# Side-chain replacements in a minibinder against a Podarcis lilfordi protein

The target was the DUF4219 domain-containing protein from Podarcis lilfordi.

Target sequence: MVDWVPEAEKALVFPQLTDENYSLWSFRVEALLTSREVWTYVTDDPPDPVTNAWSKGDAKARVIINLAVSDQQVVYIRNKKTAKEMWDSLAAMHVRKESASALTFFKQLYQTKLQPGGDLAAHLRRLEAIRGKLIRRDMEIPDIQYVFIILCSLNEDFDGIASQISAVPPAQLTV

Starting binder sequence: MSPVQRMMVLAVARFLYEQADRRPKPEIRHLLAGLEEFANEVGPDDPEGMAQFRAIKRMIEEKLS

Co-folded model of the target and the binder:
Amino acid sequence: MVDWVPEAEKALVFPQLTDENYSLWSFRVEALLTSREVWTYVTDDPPDPVTNAWSKGDAKARVIINLAVSDQQVVYIRNKKTAKEMWDSLAAMHVRKESASALTFFKQLYQTKLQPGGDLAAHLRRLEAIRGKLIRRDMEIPDIQYVFIILCSLNEDFDGIASQISAVPPAQLTV
Amino acid sequence: MSPVQRMMVLAVARFLYEQADRRPKPEIRHLLAGLEEFANEVGPDDPEGMAQFRAIKRMIEEKLS
């Protein structure tokens, strides 16, 4: 059995890339590529001219990235010729998707209101779940701003205040 | 509670304290019960935060009595 096969199996110890886990996935795969001494093929431009040593290192990095993505993500990498191109394509796609999803979740955060007579515990759990989706996308809002959004969600009387305070420095917010 | 959860629970509790004079008492009692349910779910690992919440809860209950 070749030494490479056991290390490729270690690349499958953690979840493959999906639309929901790019930030953690990229951290873990960078660590793996670094441990295999092939991370430089992702970060550095190819030499001119390309050497056989470089081509072998790039191929190792490409195998690791290929094995680390779910089948649904293969479309973003199948036509890329280098590990750097594969990595940059995944980064570009997931940053774009996360930005679009983040806008949706920001909108949900501002639009989710406690109804009269509503269940405050369930409401707070809902807001925390939306915030969790933003955190998984590296889009954490400042704590004071989050608390203010919660206070404004408790009835209609605060919607106008939320708009005004979004333009005010955080030091003026009440906690 | 996480630090953010503590900030949230205490901020909502202070808000209910401020509103206790301005809204029907049954409404404030309903909201306080919901806040307490949430605090009890997230609070067992933060006795300091729960103690602060309980202090504000007592202040609200005094206004409602």

All structures and binding effects described here were inferred by computation, not observed in experiments.

## The face around target Leu124 and Glu128

The first candidate carried F38L in binder helix 2, where Phe38 lay across target Ala121, Leu124, Arg125 and Glu128. It ranked lower than the starting design. Leucine reached only Leu124, and although binder Met8 now touched that residue too, binder Gln5 lost its hydrogen bond to target Glu128. The smaller side chain probably covered too little of this helical surface.

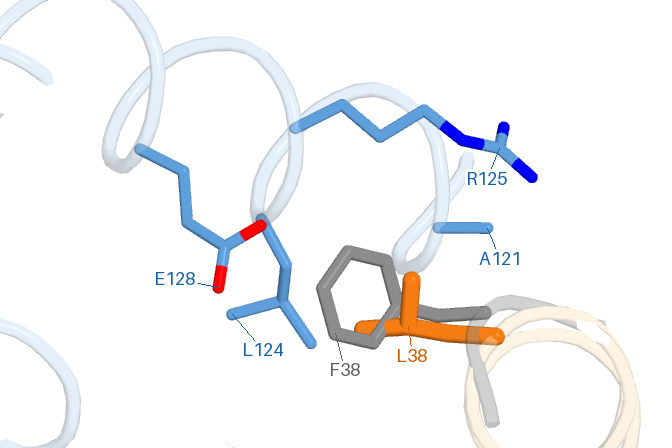
F38L beside target Ala121, Leu124, Arg125 and Glu128, with the old side chain gray, the new one orange and target residues blue. Each close-up shows one of several predicted models, with close polar atoms joined by dashes; a bond that most other predictions lack is treated as absent in the text.

Again from the starting design, M8V replaced a helix 1 methionine that rested against target Glu128 and Ile150. The calculation favored it, and it became the current lead. Valine kept Ile150 and exchanged Glu128 for Tyr146, suggesting that a compact, less flexible side chain suited this hydrophobic patch.

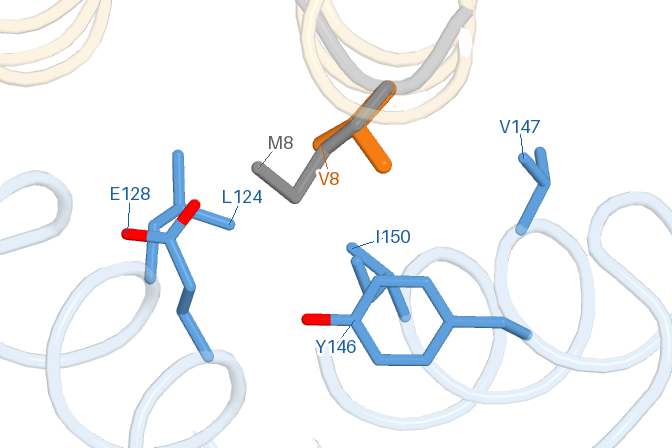
M8V among target Leu124, Glu128, Tyr146, Val147 and Ile150.

## Target Phe158 and the region around Leu173

The next candidate combined Q19I in helix 1 with E41A in helix 2. Binder Gln19 had touched target Phe158, while binder Glu41 formed a salt bridge with target Arg125. The pair ranked higher and became the current lead.

Ile19 stayed against Phe158, whereas Ala41 made no lasting contact. Binder Met7, Leu10 and Arg14 gained target Pro170, Leu173 and Ile165, respectively. Binder Val4 lost target Asp143, Met7 lost target Ile144, and binder Glu37 lost its own salt bridge to Arg125. Added nonpolar contact may have outweighed these losses, but neither replacement could be credited alone.

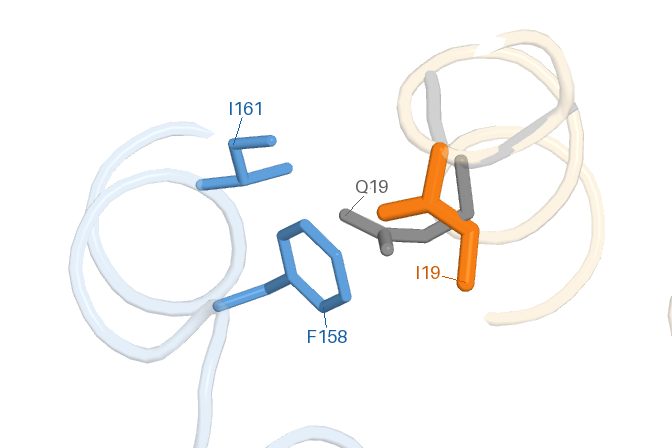
Q19I near target Phe158 and Ile161, with the old binder laid onto the new pose.

In helix 3, I56K put lysine in place of an isoleucine touching target Thr174. The ranking was essentially unchanged, and the current lead was kept. Lys56 retained Thr174 and hydrogen-bonded to the backbone of target Leu173, while binder Arg14 lost its bond to that backbone. The exchange may have cancelled out.

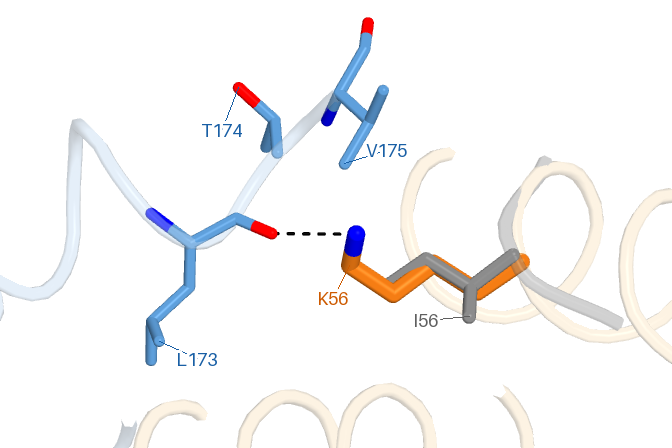
I56K beside target Leu173, Thr174 and Val175.

## Helix 2 and the neighboring loop

F38L was then made in the current lead, where binder Phe38 still covered target Ala121, Leu124, Arg125 and Glu128. This candidate was expected to be a much weaker binder. Its position on the target could not be modelled reliably. With the salt bridges to Arg125 gone, helix 2 may have depended more heavily on the aromatic ring.

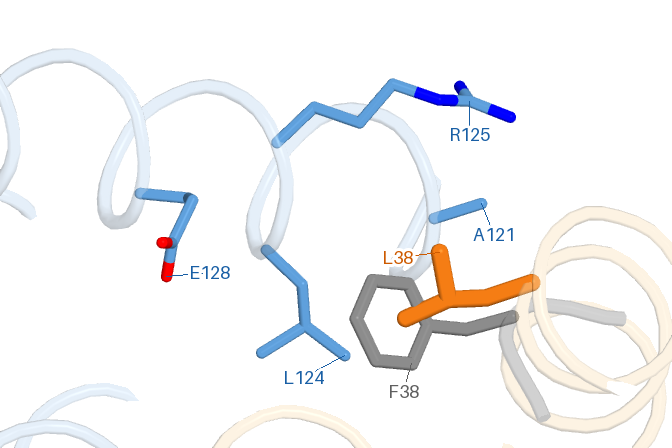
F38L with target Ala121, Leu124, Arg125 and Glu128.

R23L changed a binder loop arginine lying against target Phe158. The calculation had no clear preference, so the replacement was not carried forward. Leucine touched the same ring, which suggested that this contact did not need a positive charge.

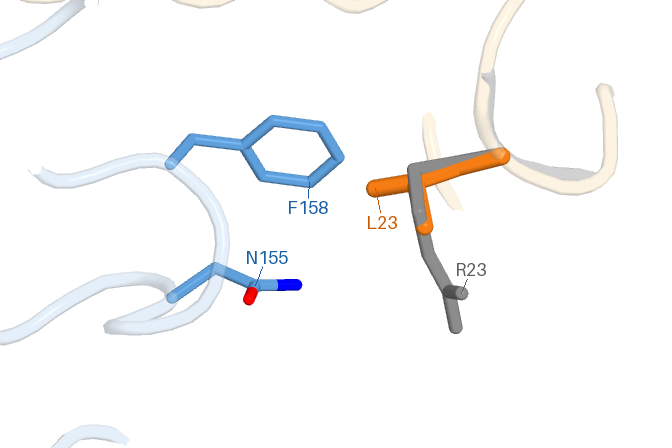
R23L near target Asn155 and Phe158.

Q5F and L31R together replaced the helix 1 glutamine hydrogen-bonded to target Glu128 and the helix 2 leucine resting on target Leu120. The calculation strongly disfavored them. The binder shifted, leaving Phe5 just grazing target Ile165 and Arg31 without a steady partner. Binder Val4, Met7 and Leu10 lost target Tyr146, Pro170 and Leu173. Removing a hydrogen bond or putting charge on a hydrophobic site could each have been responsible.

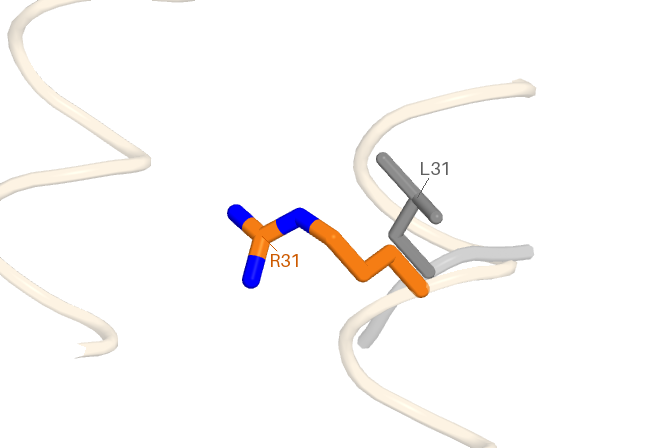
L31R, with the old binder laid onto the new pose and no target residue close enough to be drawn.

Binder His30, in helix 2, touched target Gly117 and hydrogen-bonded to the backbones of Gly117 and Gly118. With H30Q, the candidate ranked about level with the current lead, which stayed in place. Glutamine preserved the contact and bond with Gly117, apparently enough at this target loop.

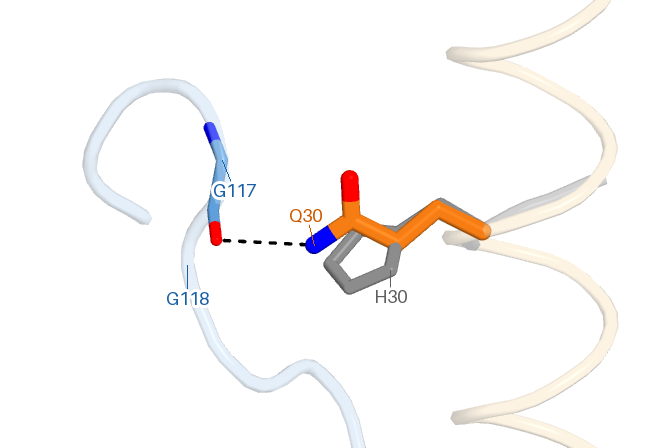
H30Q beside target Gly117 and Gly118.

## The hydrophobic surface around target Leu151

F15Y and I19T both altered helix 1. Binder Phe15 nestled among target Leu151, Leu154, Phe158, Ile161, Ala162 and Ile165, and binder Ile19 adjoined Phe158. The candidate ranked lower.

Tyr15 touched only target Leu154, Glu156 and Ile161, and Thr19 made no steady contact. Binder Val4 regained target Asp143, but binder Met7 lost target Pro170, and binder Leu10 and Arg14 lost target Leu173. Both replacements brought hydroxyl groups to a nonpolar surface, a plausible cost that could not be assigned to either one.

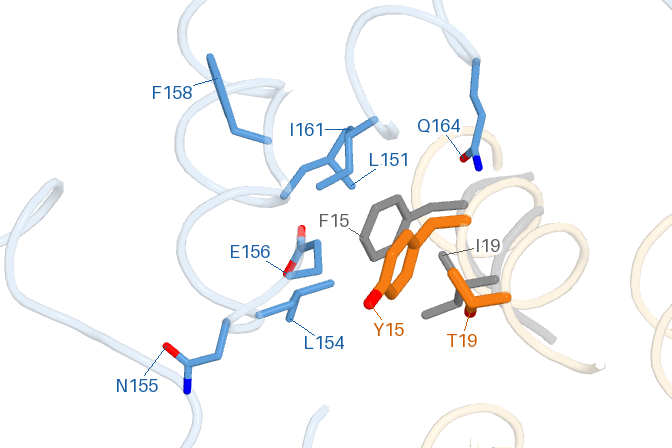
F15Y and I19T near target Leu151, Leu154, Glu156, Phe158 and Ile161.

## Around target Ala121

E37Q neutralized a helix 2 glutamate that touched target Ala121 and sat near the like charge of target Asp119. Predicted binding was about the same, and the current lead remained. Glutamine kept the Ala121 contact, so the repulsion it removed had probably been minor.

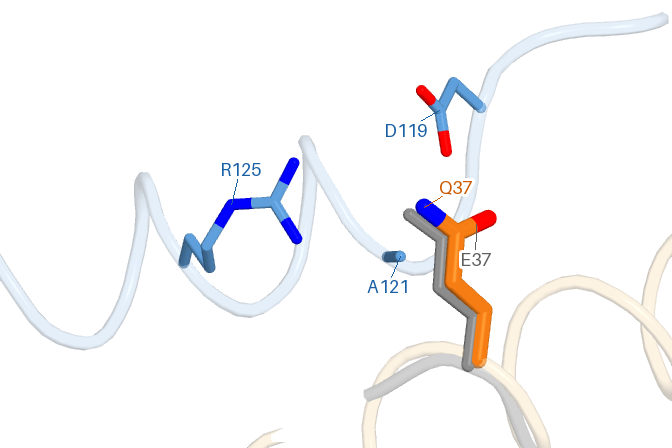
E37Q near target Asp119, Ala121 and Arg125.

Another candidate paired V8M with F38Y. Binder Val8 contacted target Tyr146 and Ile150, and binder Phe38 spanned target Ala121, Leu124, Arg125 and Glu128. The pair was neither favored nor disfavored and was not adopted. Met8 touched Leu124, Glu128 and Ile150, while Tyr38 kept the ring's contacts and added a hydrogen bond to Glu128. Since valine had earlier outranked methionine, tyrosine may have offset the reversal, though it was never tried alone.

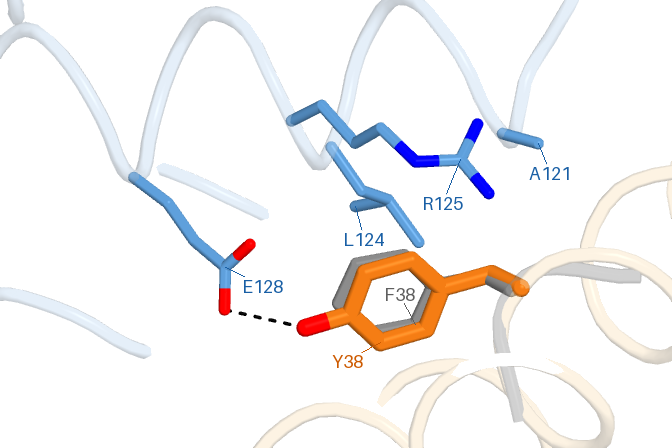
F38Y against target Ala121, Leu124, Arg125 and Glu128.

## Along binder helix 1 and its flanks

L10Y and R23F introduced aromatic rings where helix 1 Leu10 met target Leu173 and loop Arg23 met target Phe158. This candidate ranked far lower. Tyr10 only brushed target Leu173 and Val175, while Phe23 touched Asp157 and Phe158. Binder Val4 gained target Asp143, but binder Arg14 lost target Ile165 and Leu173, and binder Glu18 lost target Ile161. The added bulk may have unseated helix 1, although the responsible ring was not identified.

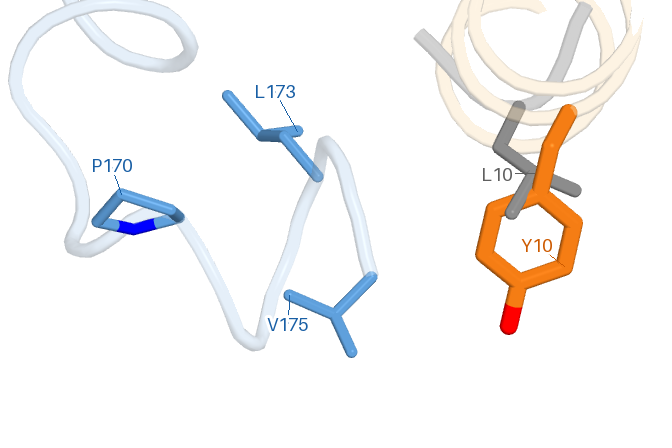
L10Y beside target Pro170, Leu173 and Val175.

V4A shortened the helix 1 valine touching target Arg131 and Tyr146, and the accompanying F38V removed the binder's ring from target Ala121, Leu124, Arg125 and Glu128. A much weaker binder was expected, and no dependable bound arrangement emerged. Loss of the ring was a likely contributor, given the F38L results, but the effect of V4A remained unknown.

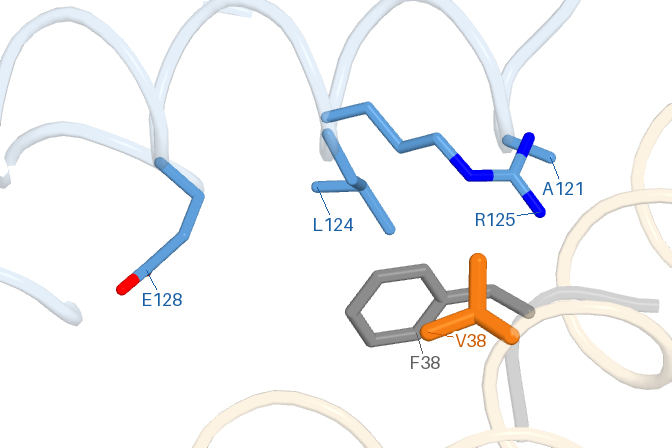
F38V with target Ala121, Leu124, Arg125 and Glu128.

A11V and E18W enlarged two helix 1 residues. Binder Ala11 lay in faint contact with target Val147, Leu151, Ile165 and Leu173, and binder Glu18 touched target Ile161. The calculation disfavored the combination.

Val11 pressed against Val147 and Leu151, and Trp18 kept Ile161. Binder Val8 and Arg14 gained target Leu124 and Val175, but binder Met7, Leu10 and Arg14 lost target Pro170, Leu173 and Ile165. Either larger side chain may have improved the local fit at its neighbors' expense.

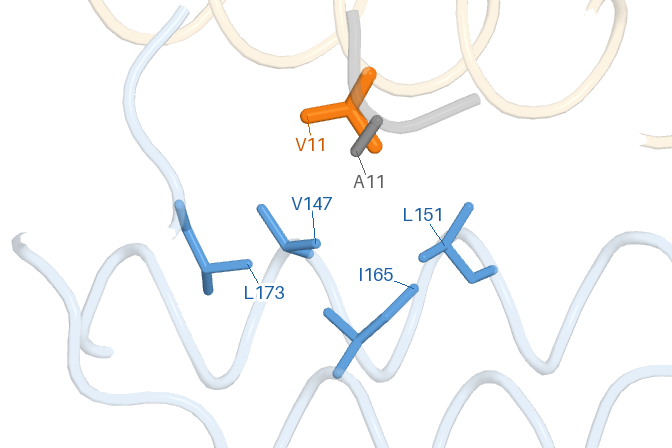
A11V among target Val147, Leu151, Ile165 and Leu173.

## The target loops and their edges

E27T and H30T placed threonines in helix 2, where Glu27 had skimmed target Asn155 and His30 had bonded to the backbone of target Gly117 and Gly118. The candidate ranked lower. Neither threonine held a target contact. Binder Val4 gained target Asp143, while binder Met7, Leu10 and Val12 lost target Pro170, Leu173 and Leu154. Threonine was perhaps too short to reach the glycines, but the effect of H30T was not isolated.

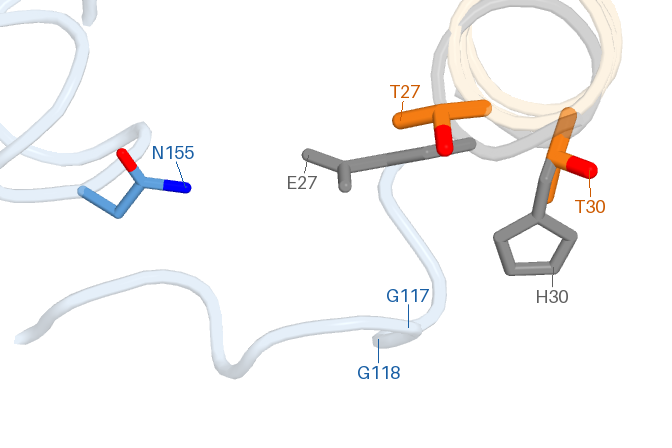
H30T and E27T with target Gly117, Gly118 and Asn155.

R14K was combined with L31I. Binder Arg14 lay against target Ile165 and hydrogen-bonded to the Leu173 backbone, while binder Leu31 contacted target Leu120. Though chemically conservative, the pair was strongly disfavored.

Lys14 found no steady partner, and Ile31 scarcely reached Leu120, which binder Leu35 now touched. Binder Met7, Leu10 and Glu18 lost target Pro170, Leu173 and Ile161. Preserving charge and hydrophobicity apparently did not make up for altered shape at one or both sites.

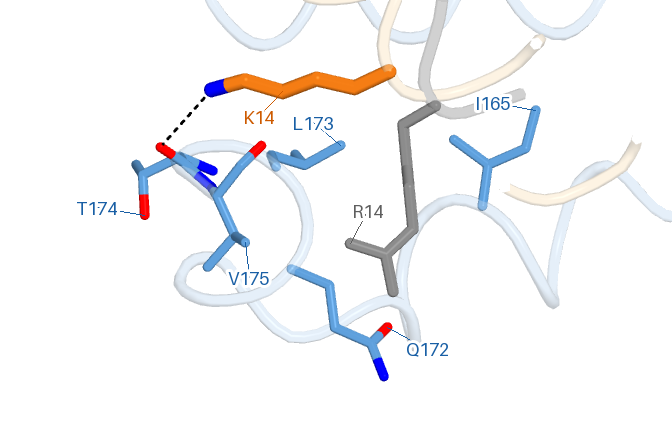
R14K near target Ile165, Gln172, Leu173, Thr174 and Val175.

On its own, R14M replaced the same helix 1 arginine facing target Ile165 and Leu173. It was expected to bind more weakly. Methionine held neither contact, and binder Phe15 lost target Ala162 as binder Val4 gained target Asp143. Together with the lysine result, this suggested a role for arginine's long reach and hydrogen-bonding guanidinium group.

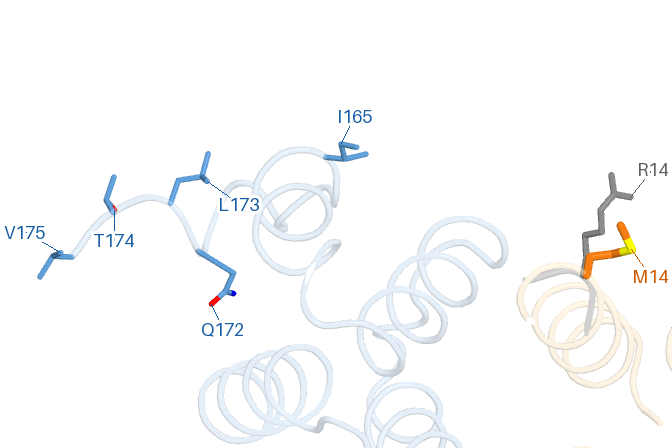
R14M near target Ile165, Leu173 and Val175.

I19R put a charged side chain where binder Ile19 met target Phe158. It ranked below the current lead. Arginine kept Phe158 and formed a salt bridge with target Asp157, and binder Val4 gained target Asp143. However, binder Met7, Leu10 and Arg14 lost target Pro170, Leu173 and Ile165. The salt bridge probably did not repay the poorer seating of helix 1.

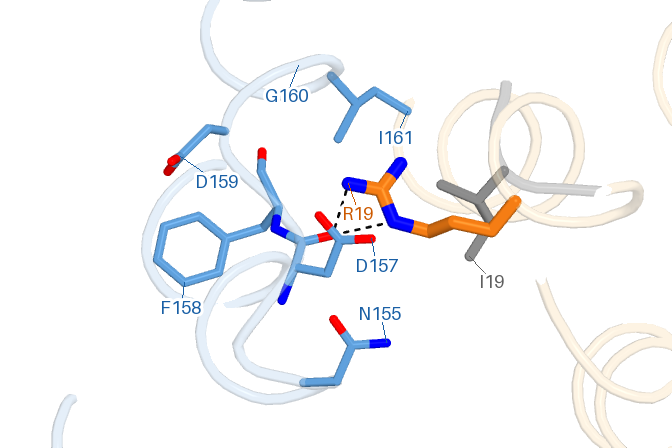
I19R near target Asp157, Phe158 and Ile161.

E27T alone changed the helix 2 glutamate that lightly touched target Asn155. The calculation disfavored it. Thr27 made no steady contact, and binder Glu37 recovered its salt bridge to target Arg125. Binder Leu10 lost target Leu173, and binder Arg14 lost both Leu173 and Ile165. The local contacts did not explain these distant changes, but the result meant that E27T could account for the earlier double threonine outcome.

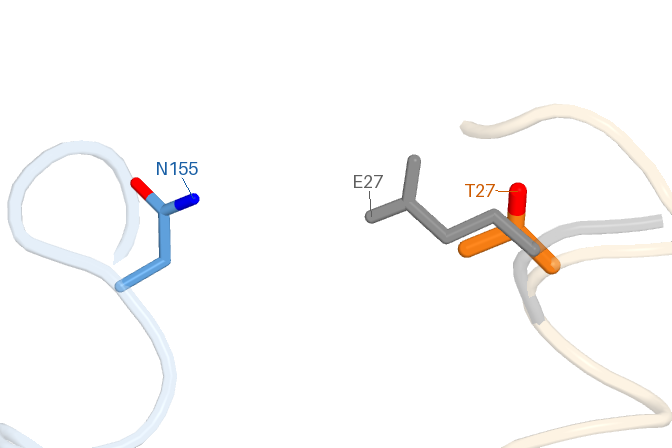
E27T beside target Asn155.

## What the target wants from a binder

The best design carried M8V, Q19I and E41A. It ranked far higher than the starting design, and its interface was predicted with confidence.

Final binder sequence: MSPVQRMVVLAVARFLYEIADRRPKPEIRHLLAGLEEFANAVGPDDPEGMAQFRAIKRMIEEKLS

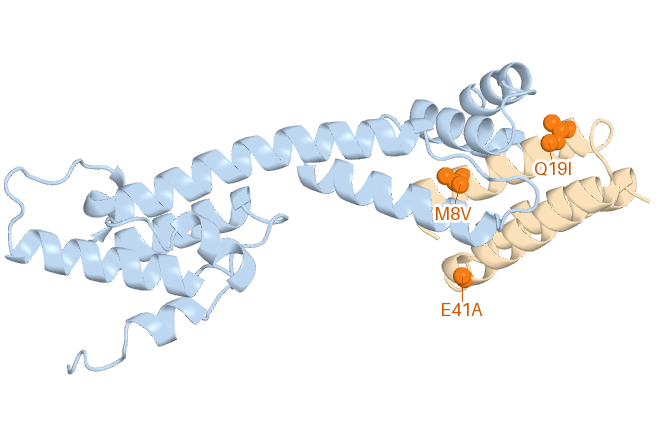
The whole final complex, with the target pale blue, the binder pale orange and side chains that differ from the start as orange spheres.

The predictions favored a largely nonpolar face on binder helix 1: compact valine at position 8 against target Tyr146 and Ile150, phenylalanine at 15 among Leu151, Leu154 and Phe158, and isoleucine at 19 beside Phe158. At binder position 14, they preferred arginine, reaching target Ile165 and the Leu173 backbone. Contacts from binder Met7 and Leu10 to target Pro170 and Leu173 often vanished in lower-ranked candidates.

On helix 2, the predictions favored an aromatic ring at position 38 over target Ala121, Leu124, Arg125 and Glu128. They also supported keeping binder Glu27 and, on evidence from paired replacements only, Leu31 against target Leu120. Binder positions 23, 30, 37 and 56 each tolerated a single replacement, and the best design did without salt bridges to target Arg125.

The clearest choices to avoid were a smaller aliphatic residue at binder position 38, methionine at 14, arginine at 19 and threonine at 27. Added bulk at 10, 11 or 18 and a hydroxyl at 15 were disfavored only in combinations. Overall, the predictions favored preserving the hydrophobic fit along helix 1 over gaining an isolated polar contact.